Engineer: The target is a bacterial WxcM-like domain-containing protein.

Target sequence: MKPIPKHSDERGFLIEFLREDENILNFKGQVYASTISPGDIRGNHYHNEKTEIFCVLKGKLKVLIQNINSNKVDEFILDGNKEDLDRLLVPPKFAHTFTNIGNEEVILLAWGNKVHNHEDPDQYEFIIKKQ

Starting minibinder: GDDDEEDDDDALEAFEDAIEELKKYSDDGDPEAEELVEELEEAAKGLDPEDARILADMIKMALSSASPGAREIMFSIIKNYLEDVAN

Folding the sequences together gives this model.
Amino acid sequence: MKPIPKHSDERGFLIEFLREDENILNFKGQVYASTISPGDIRGNHYHNEKTEIFCVLKGKLKVLIQNINSNKVDEFILDGNKEDLDRLLVPPKFAHTFTNIGNEEVILLAWGNKVHNHEDPDQYEFIIKKQ
Amino acid sequence: GDDDEEDDDDALEAFEDAIEELKKYSDDGDPEAEELVEELEEAAKGLDPEDARILADMIKMALSSASPGAREIMFSIIKNYLEDVAN
């Protein structure tokens, strides 16, 4: 078991973000990408039913994660500039906050096991206070 | 609908397979992984299939795409999730 590798050459890189033969999902839901400017924050929410998997393709993203039923805050850096990229799975009821701590735009790739419903989103505001 | 029982069996099988993978990993002397295996095996006795699928996915993610630091965080998340659903 090892991190997902970048398949690189002089033109750039390719990653296999999620593979069916990993058996970690049933391939329902949605893949999306977003960008985060230096110093900006995304997230500050949790989902009641949705599981998400995140990978940073460029830049450095500080991630705070907290089970809404707990005071424990986990912190990790998703670093897209590494040779092999980490993925992070966030289950339901875990709040998450993403802060771009670098000087370049972050590119964040995500998969969620449910399609976003704009009229009834599974998204609840929660601001993580790290002390 | 009527496929829920097959999905439940698949979820429980995936959970058992993920624990077995974690056991293999822990044999290399990771005390946190060893402790987590014990907690997971105890919780398995009454685990809802939906939670079993989520836990299986988290375990596989921790083992397949994590540097040591990311794996530590994923183990922390798994443990915290388990404390909620095992009670």
């Amino acid at each position: 078991m090892k991190p997902i590798p970048k398949h690189s050459d002089e033109r750039g890189f390719l990653i296999e973000f999620l593979r069916e033969d990993e058996n970690i999902l049933n391939f329902k839901g949605q893949v999306y990408a977003s960008t985060i400017s230096p110093g900006d924050i995304r997230g500050n929410h949790y989902h009641n039913e949705k599981t998400e998997i995140f990978c940073v393709l460029k830049g450095k993203l500080k991630v705070l994660i907290q089970n809404i039923n707990s005071n424990k805050v986990d912190e990790f850096i998703l670093d897209g500039n590494k040779e092999d990229l980490d993925r992070l799975l966030v289950p339901p009821k875990f709040a998450h906050t993403f802060t771009n701590i670098g000087n370049e735009e972050v590119i964040l790739l995500a998969w969620g096991n449910k399609v976003h419903n704009h009229e009834d989103p599974d998204q609840y505001e929660f601001i993580i206070k790290k002390q | 609908g009527d496929d829920d029982e097959e999905d439940d069996d698949d979820a429980l099988e995936a959970f058992e397979d993920a624990i077995e993978e974690l056991k293999k990993y822990s044999d290399d002397g990771d005390p946190e992984a060893e402790e987590l295996v014990e907690e997971l095996e105890e919780a398995a006795k009454g685990l809802d299939p939906e939670d079993a699928r989520i836990l299986a996915d988290m375990i596989k993610m921790a083992l397949s795409s994590a540097s040591p630091g990311a794996r530590e965080i994923m183990f922390s998340i798994i443990k915290n999730y388990l404390e909620d659903v095992a009670n």

Analyst: All structures and binding effects discussed here are predicted by computation, not measured in a laboratory.

Engineer: What does the first trial, M58W+I73V, do to the binder?

Analyst: It underperforms badly in silico and is discarded. In the parent sequence, M58 in helix 3 rests on target L89 and P91, and I73 in helix 4 on target D74 and F76. The variant has no reliable pose. Tryptophan may crowd its site or valine may fall short, but neither swap is isolated.

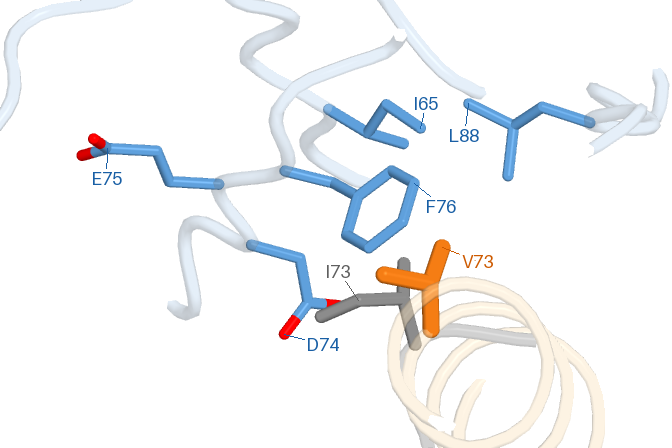
I73V overlaid on the parent pose near target D74 and F76, with the old side chain gray, the new one orange and target residues blue. Here and below, any dashes link polar atoms that lie close in one sampled model; the text counts only contacts that most of the models share.

Engineer: What about I54L+Y81E?

Analyst: That comes out far behind in the prediction and is not kept. Binder I54 in helix 3 originally meets target P92, while Y81 in helix 4 lies against target P91 and F94. The new contacts are too uncertain to read. Putting a charge on that nonpolar patch is a plausible cost, though leucine may contribute.

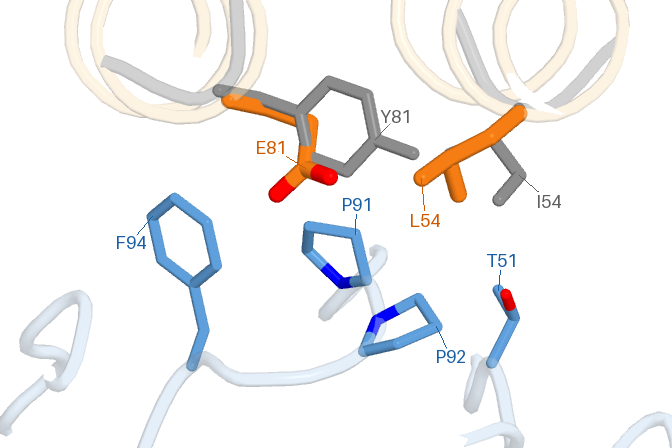
Y81E and I54L overlaid on the parent pose beside target P91, P92 and F94.

Engineer: And M61V+G69E?

Analyst: This pair is expected to help, and both swaps enter the parent sequence. In helix 3, valine keeps methionine's contacts with target R87 and L89 but gives up I53. In helix 4, glutamate leans on target F76, which glycine only grazes. Binder R53 also gains a hydrogen bond to the target's N23 backbone, while binder A70 loses its packing on F76. Either swap could supply the gain.

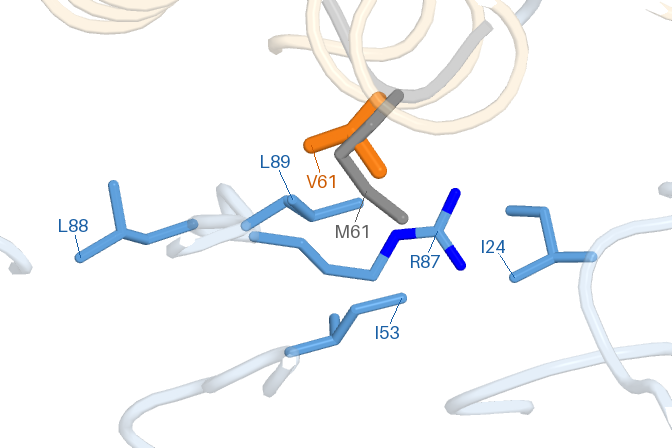
M61V among target I53, R87, L88 and L89.

Engineer: How does the binder's D84N fare?

Analyst: The prediction is essentially unchanged, so aspartate stays. Both side chains hydrogen-bond from helix 4 to target N67 and N69, suggesting that the negative charge is dispensable.

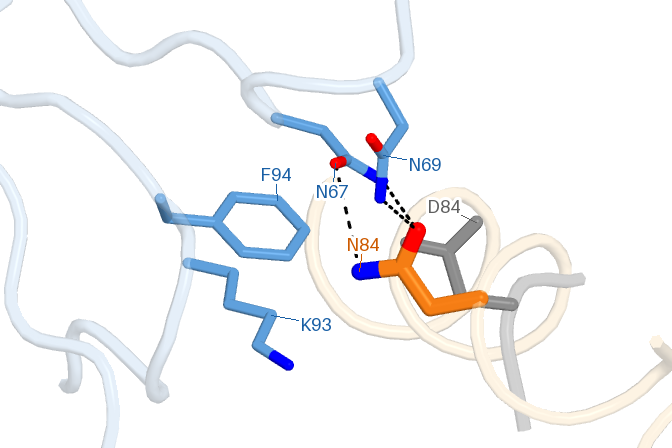
Binder D84N beside target N67 and N69.

Engineer: What happens with M74Q?

Analyst: It outperforms the parent sequence in silico and is carried forward. Methionine in helix 4 sits against target L88 and L89. Glutamine keeps the L89 contact and hydrogen-bonds to that residue's backbone, although binder R53 loses its bond to target N23. The likely benefit is an amide satisfying a backbone polar group, which methionine does poorly.

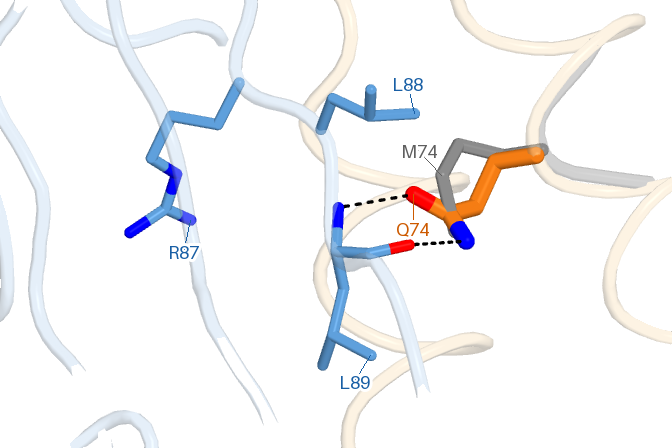
M74Q next to target R87, L88 and L89.

Engineer: What does D57L+I77A do?

Analyst: By the model, it is less likely to bind, so it is dropped. Leucine in helix 3 touches target I24 as aspartate does. In helix 4, however, I77 nestles among target I65, P91 and F94, whereas alanine scarcely reaches F94. Binder Q74 gains a bond to the target's R87 backbone, but binder K60 loses target N23 and I24, and binder V61 loses target L88. The vacated hydrophobic patch is a likely cause, though I77A is not isolated here.

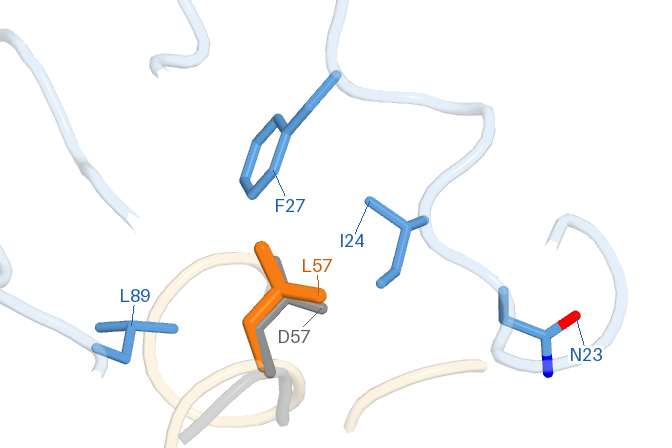
D57L near target N23, I24, F27 and L89.

Engineer: How about L63R+S64I?

Analyst: Those helix 3 swaps are expected to hurt greatly and are rejected. Binder L63 lies against target M1, which arginine hardly meets. Binder S64 hydrogen-bonds to target R87, whereas isoleucine, lacking a hydroxyl, only presses against it. Either loss could matter.

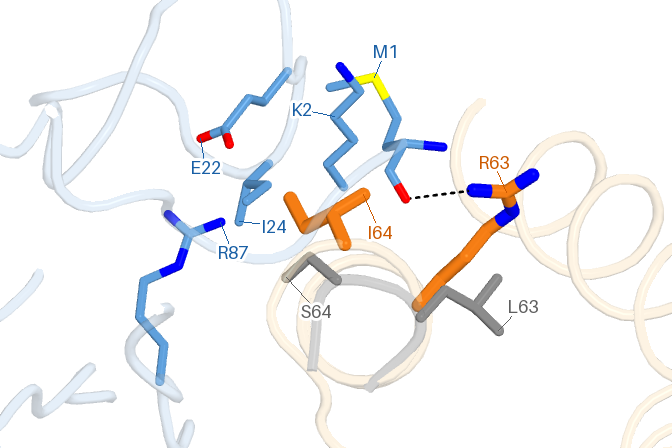
S64I and L63R with target M1, K2 and R87.

Engineer: And D2P+S65Q?

Analyst: It comes out about level in the prediction and is not kept. Binder position 2, in helix 1, has no lasting target contact either way. In the loop, S65 skims target P3 and D86, while glutamine settles against D86 and bonds to the target's R87 backbone. Binder V61 loses target L88, perhaps offsetting that gain.

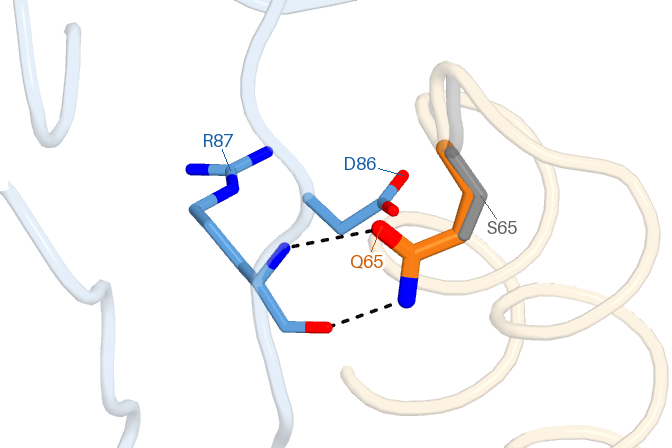
S65Q beside target D86 and R87.

Engineer: What comes of K60I+V61I?

Analyst: Predicted binding hardly moves, so the parent sequence stands. In helix 3, K60 touches target M1 and I24 and hydrogen-bonds to the backbone of target E22 and N23. Isoleucine contacts those same residues without the bonds. Binder I61 adds target I24 and I53 to valine's R87, L88 and L89, but the wider packing brings no net benefit.

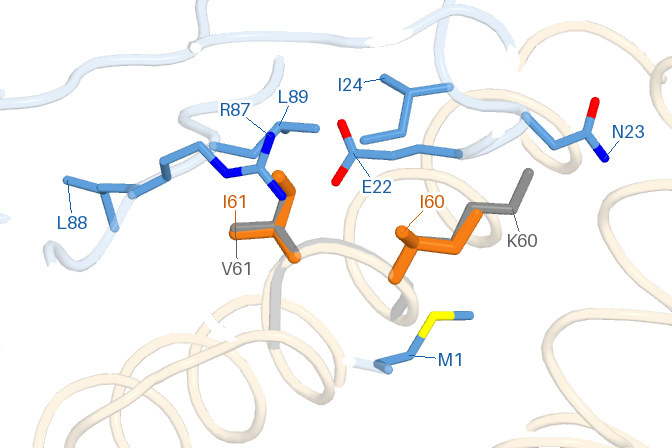
V61I and K60I among target M1, E22, N23, I24 and R87 to L89.

Engineer: How does A14V+A70G do?

Analyst: It performs about the same in silico, and both alanines remain. Binder A14 in helix 1 has no consistent partner, and valine only grazes target N23. In helix 4, removing A70's methyl group turns packing against target D86 into glancing contact with D86 and F76. Binder V61 also loses target L88, with little apparent cost.

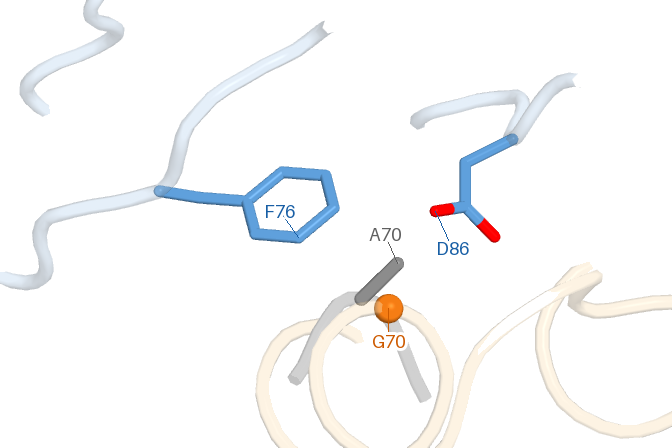
A70G beside target F76 and D86.

Engineer: What about A66Y?

Analyst: The model sees little difference, and alanine stays. This loop residue already contacts target P3 and D84 and makes a backbone hydrogen bond with target D86. Tyrosine preserves all that and reaches target K82, so the extra bulk seems tolerated but unnecessary.

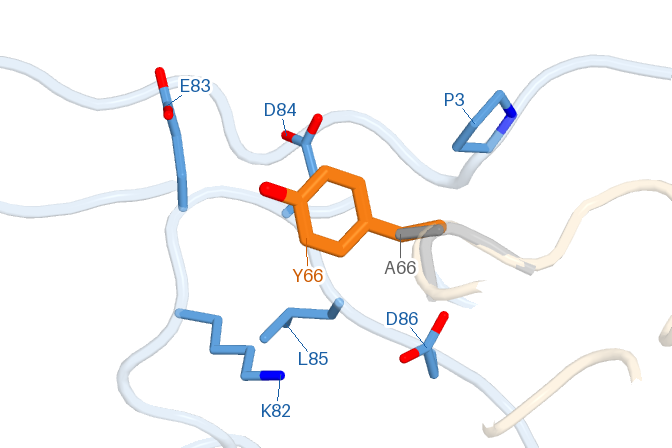
A66Y near target P3, K82, D84 and D86.

Engineer: And K60I alone?

Analyst: It roughly ties in silico and is not adopted. Isoleucine gives up lysine's bonds to the target backbone but lies against target M1, E22 and I24, while binder E21 picks up M1. Packing may compensate for the lost polar contacts.

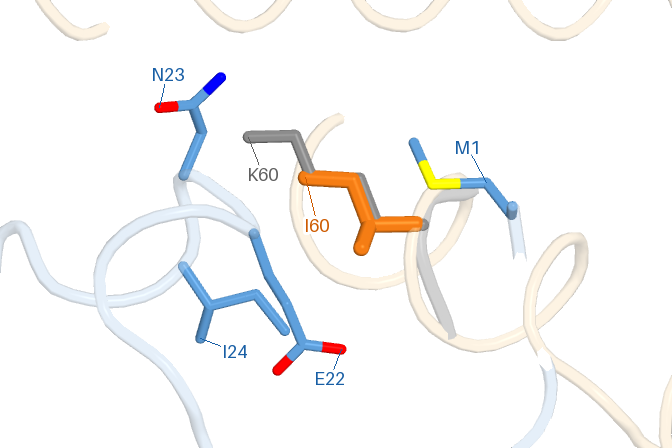
K60I beside target M1, E22, N23 and I24.

Engineer: How does R53N+A70G compare?

Analyst: It is expected neither to help nor to hurt, so neither swap stays. Binder R53 in helix 3 now only brushes target N23, and asparagine finds no stable partner. Glycine again loosens the contact with target D86, and binder V61 again loses target L88. These contacts appear to be minor.

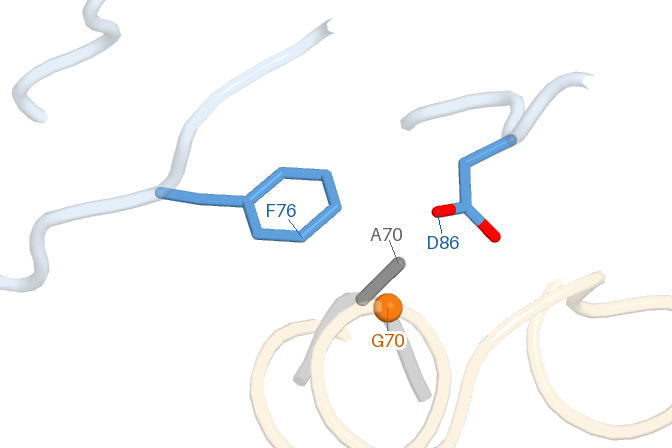
A70G near target F76 and D86.

Engineer: What does D57A do?

Analyst: The prediction stays about even, and aspartate is retained. It rests on target I24, whereas alanine only skims target I24 and L89. This tolerance hints that I77A caused the earlier drop with D57L+I77A, though leucine need not behave like alanine.

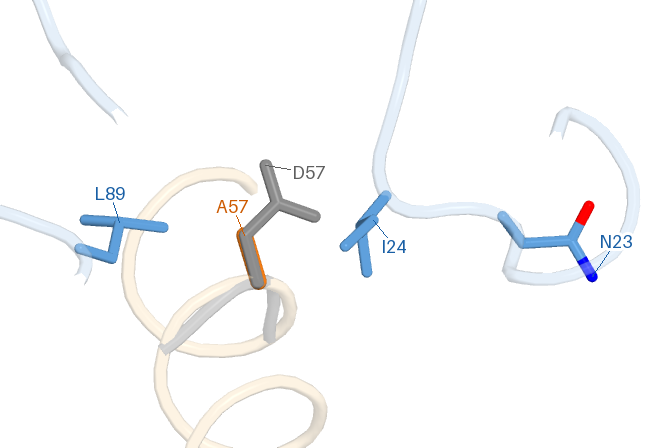
D57A next to target N23, I24 and L89.

Engineer: And V61I alone?

Analyst: By the model, it is about as likely to bind, so valine stays. Isoleucine's extra carbon again extends the contacts from target R87, L88 and L89 to I24 and I53. Valine apparently covers enough of this surface already.

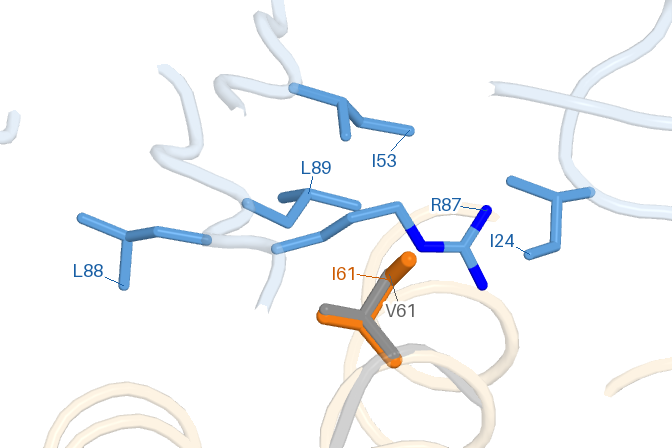
V61I among target I24, I53 and R87 to L89.

Engineer: What about R53N+V61I?

Analyst: It draws level in silico, leaving the parent sequence unchanged. Asparagine gives up arginine's faint contact with target N23, and isoleucine adds target I24 and I53 as before. Neither change seems to matter much.

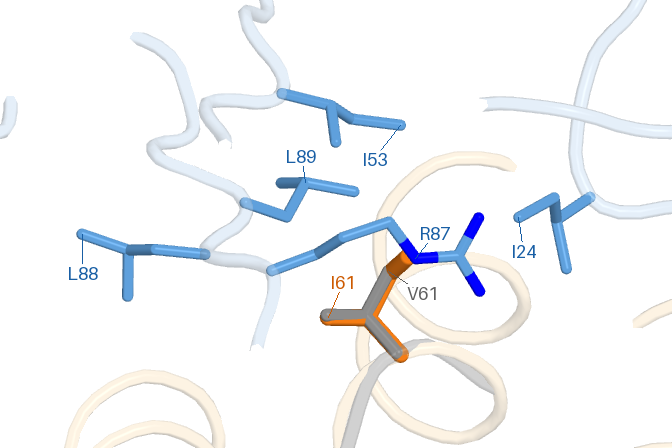
V61I with target I24, I53, R87, L88 and L89.

Engineer: Which design is best overall?

Analyst: The one carrying M61V+G69E+M74Q, which comes out far ahead of the start in the prediction.

Final sequence: GDDDEEDDDDALEAFEDAIEELKKYSDDGDPEAEELVEELEEAAKGLDPEDARILADMIKVALSSASPEAREIQFSIIKNYLEDVAN

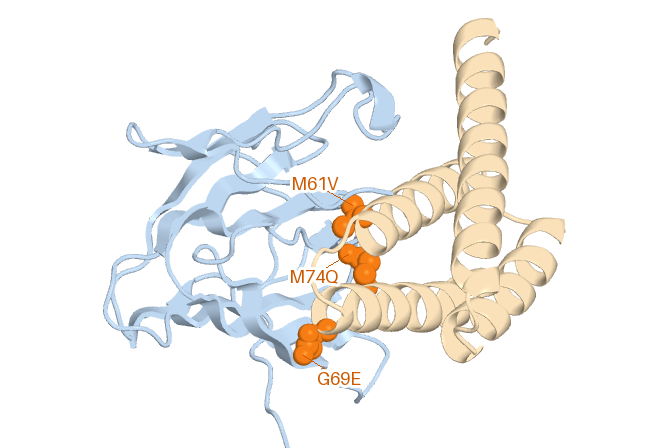
The whole final complex, with the target pale blue, the binder pale orange and the side chains from M61V, G69E and M74Q as orange spheres.

Engineer: What does this target want from a binder?

Analyst: The predictions favor nonpolar packing from helices 3 and 4: binder I54, M58, I77 and Y81 over target L89, P91, P92 and F94, binder I73 on target F76, and binder L63 on target M1. Valine or isoleucine suits binder position 61, though valine's gain cannot be separated from that of E69.

Among polar contacts, the clearest preference is glutamine at binder position 74, bonding to the target's L89 backbone. The best design also keeps S64 for target R87, while aspartate or asparagine at binder position 84 serves target N67 and N69.

The predictions argue against shrinking I73 or I77, enlarging M58, charging L63 or Y81, or replacing S64 with isoleucine, although each warning comes from paired swaps. Extra contacts at binder positions 60, 65 and 66 bring no evident predicted gain.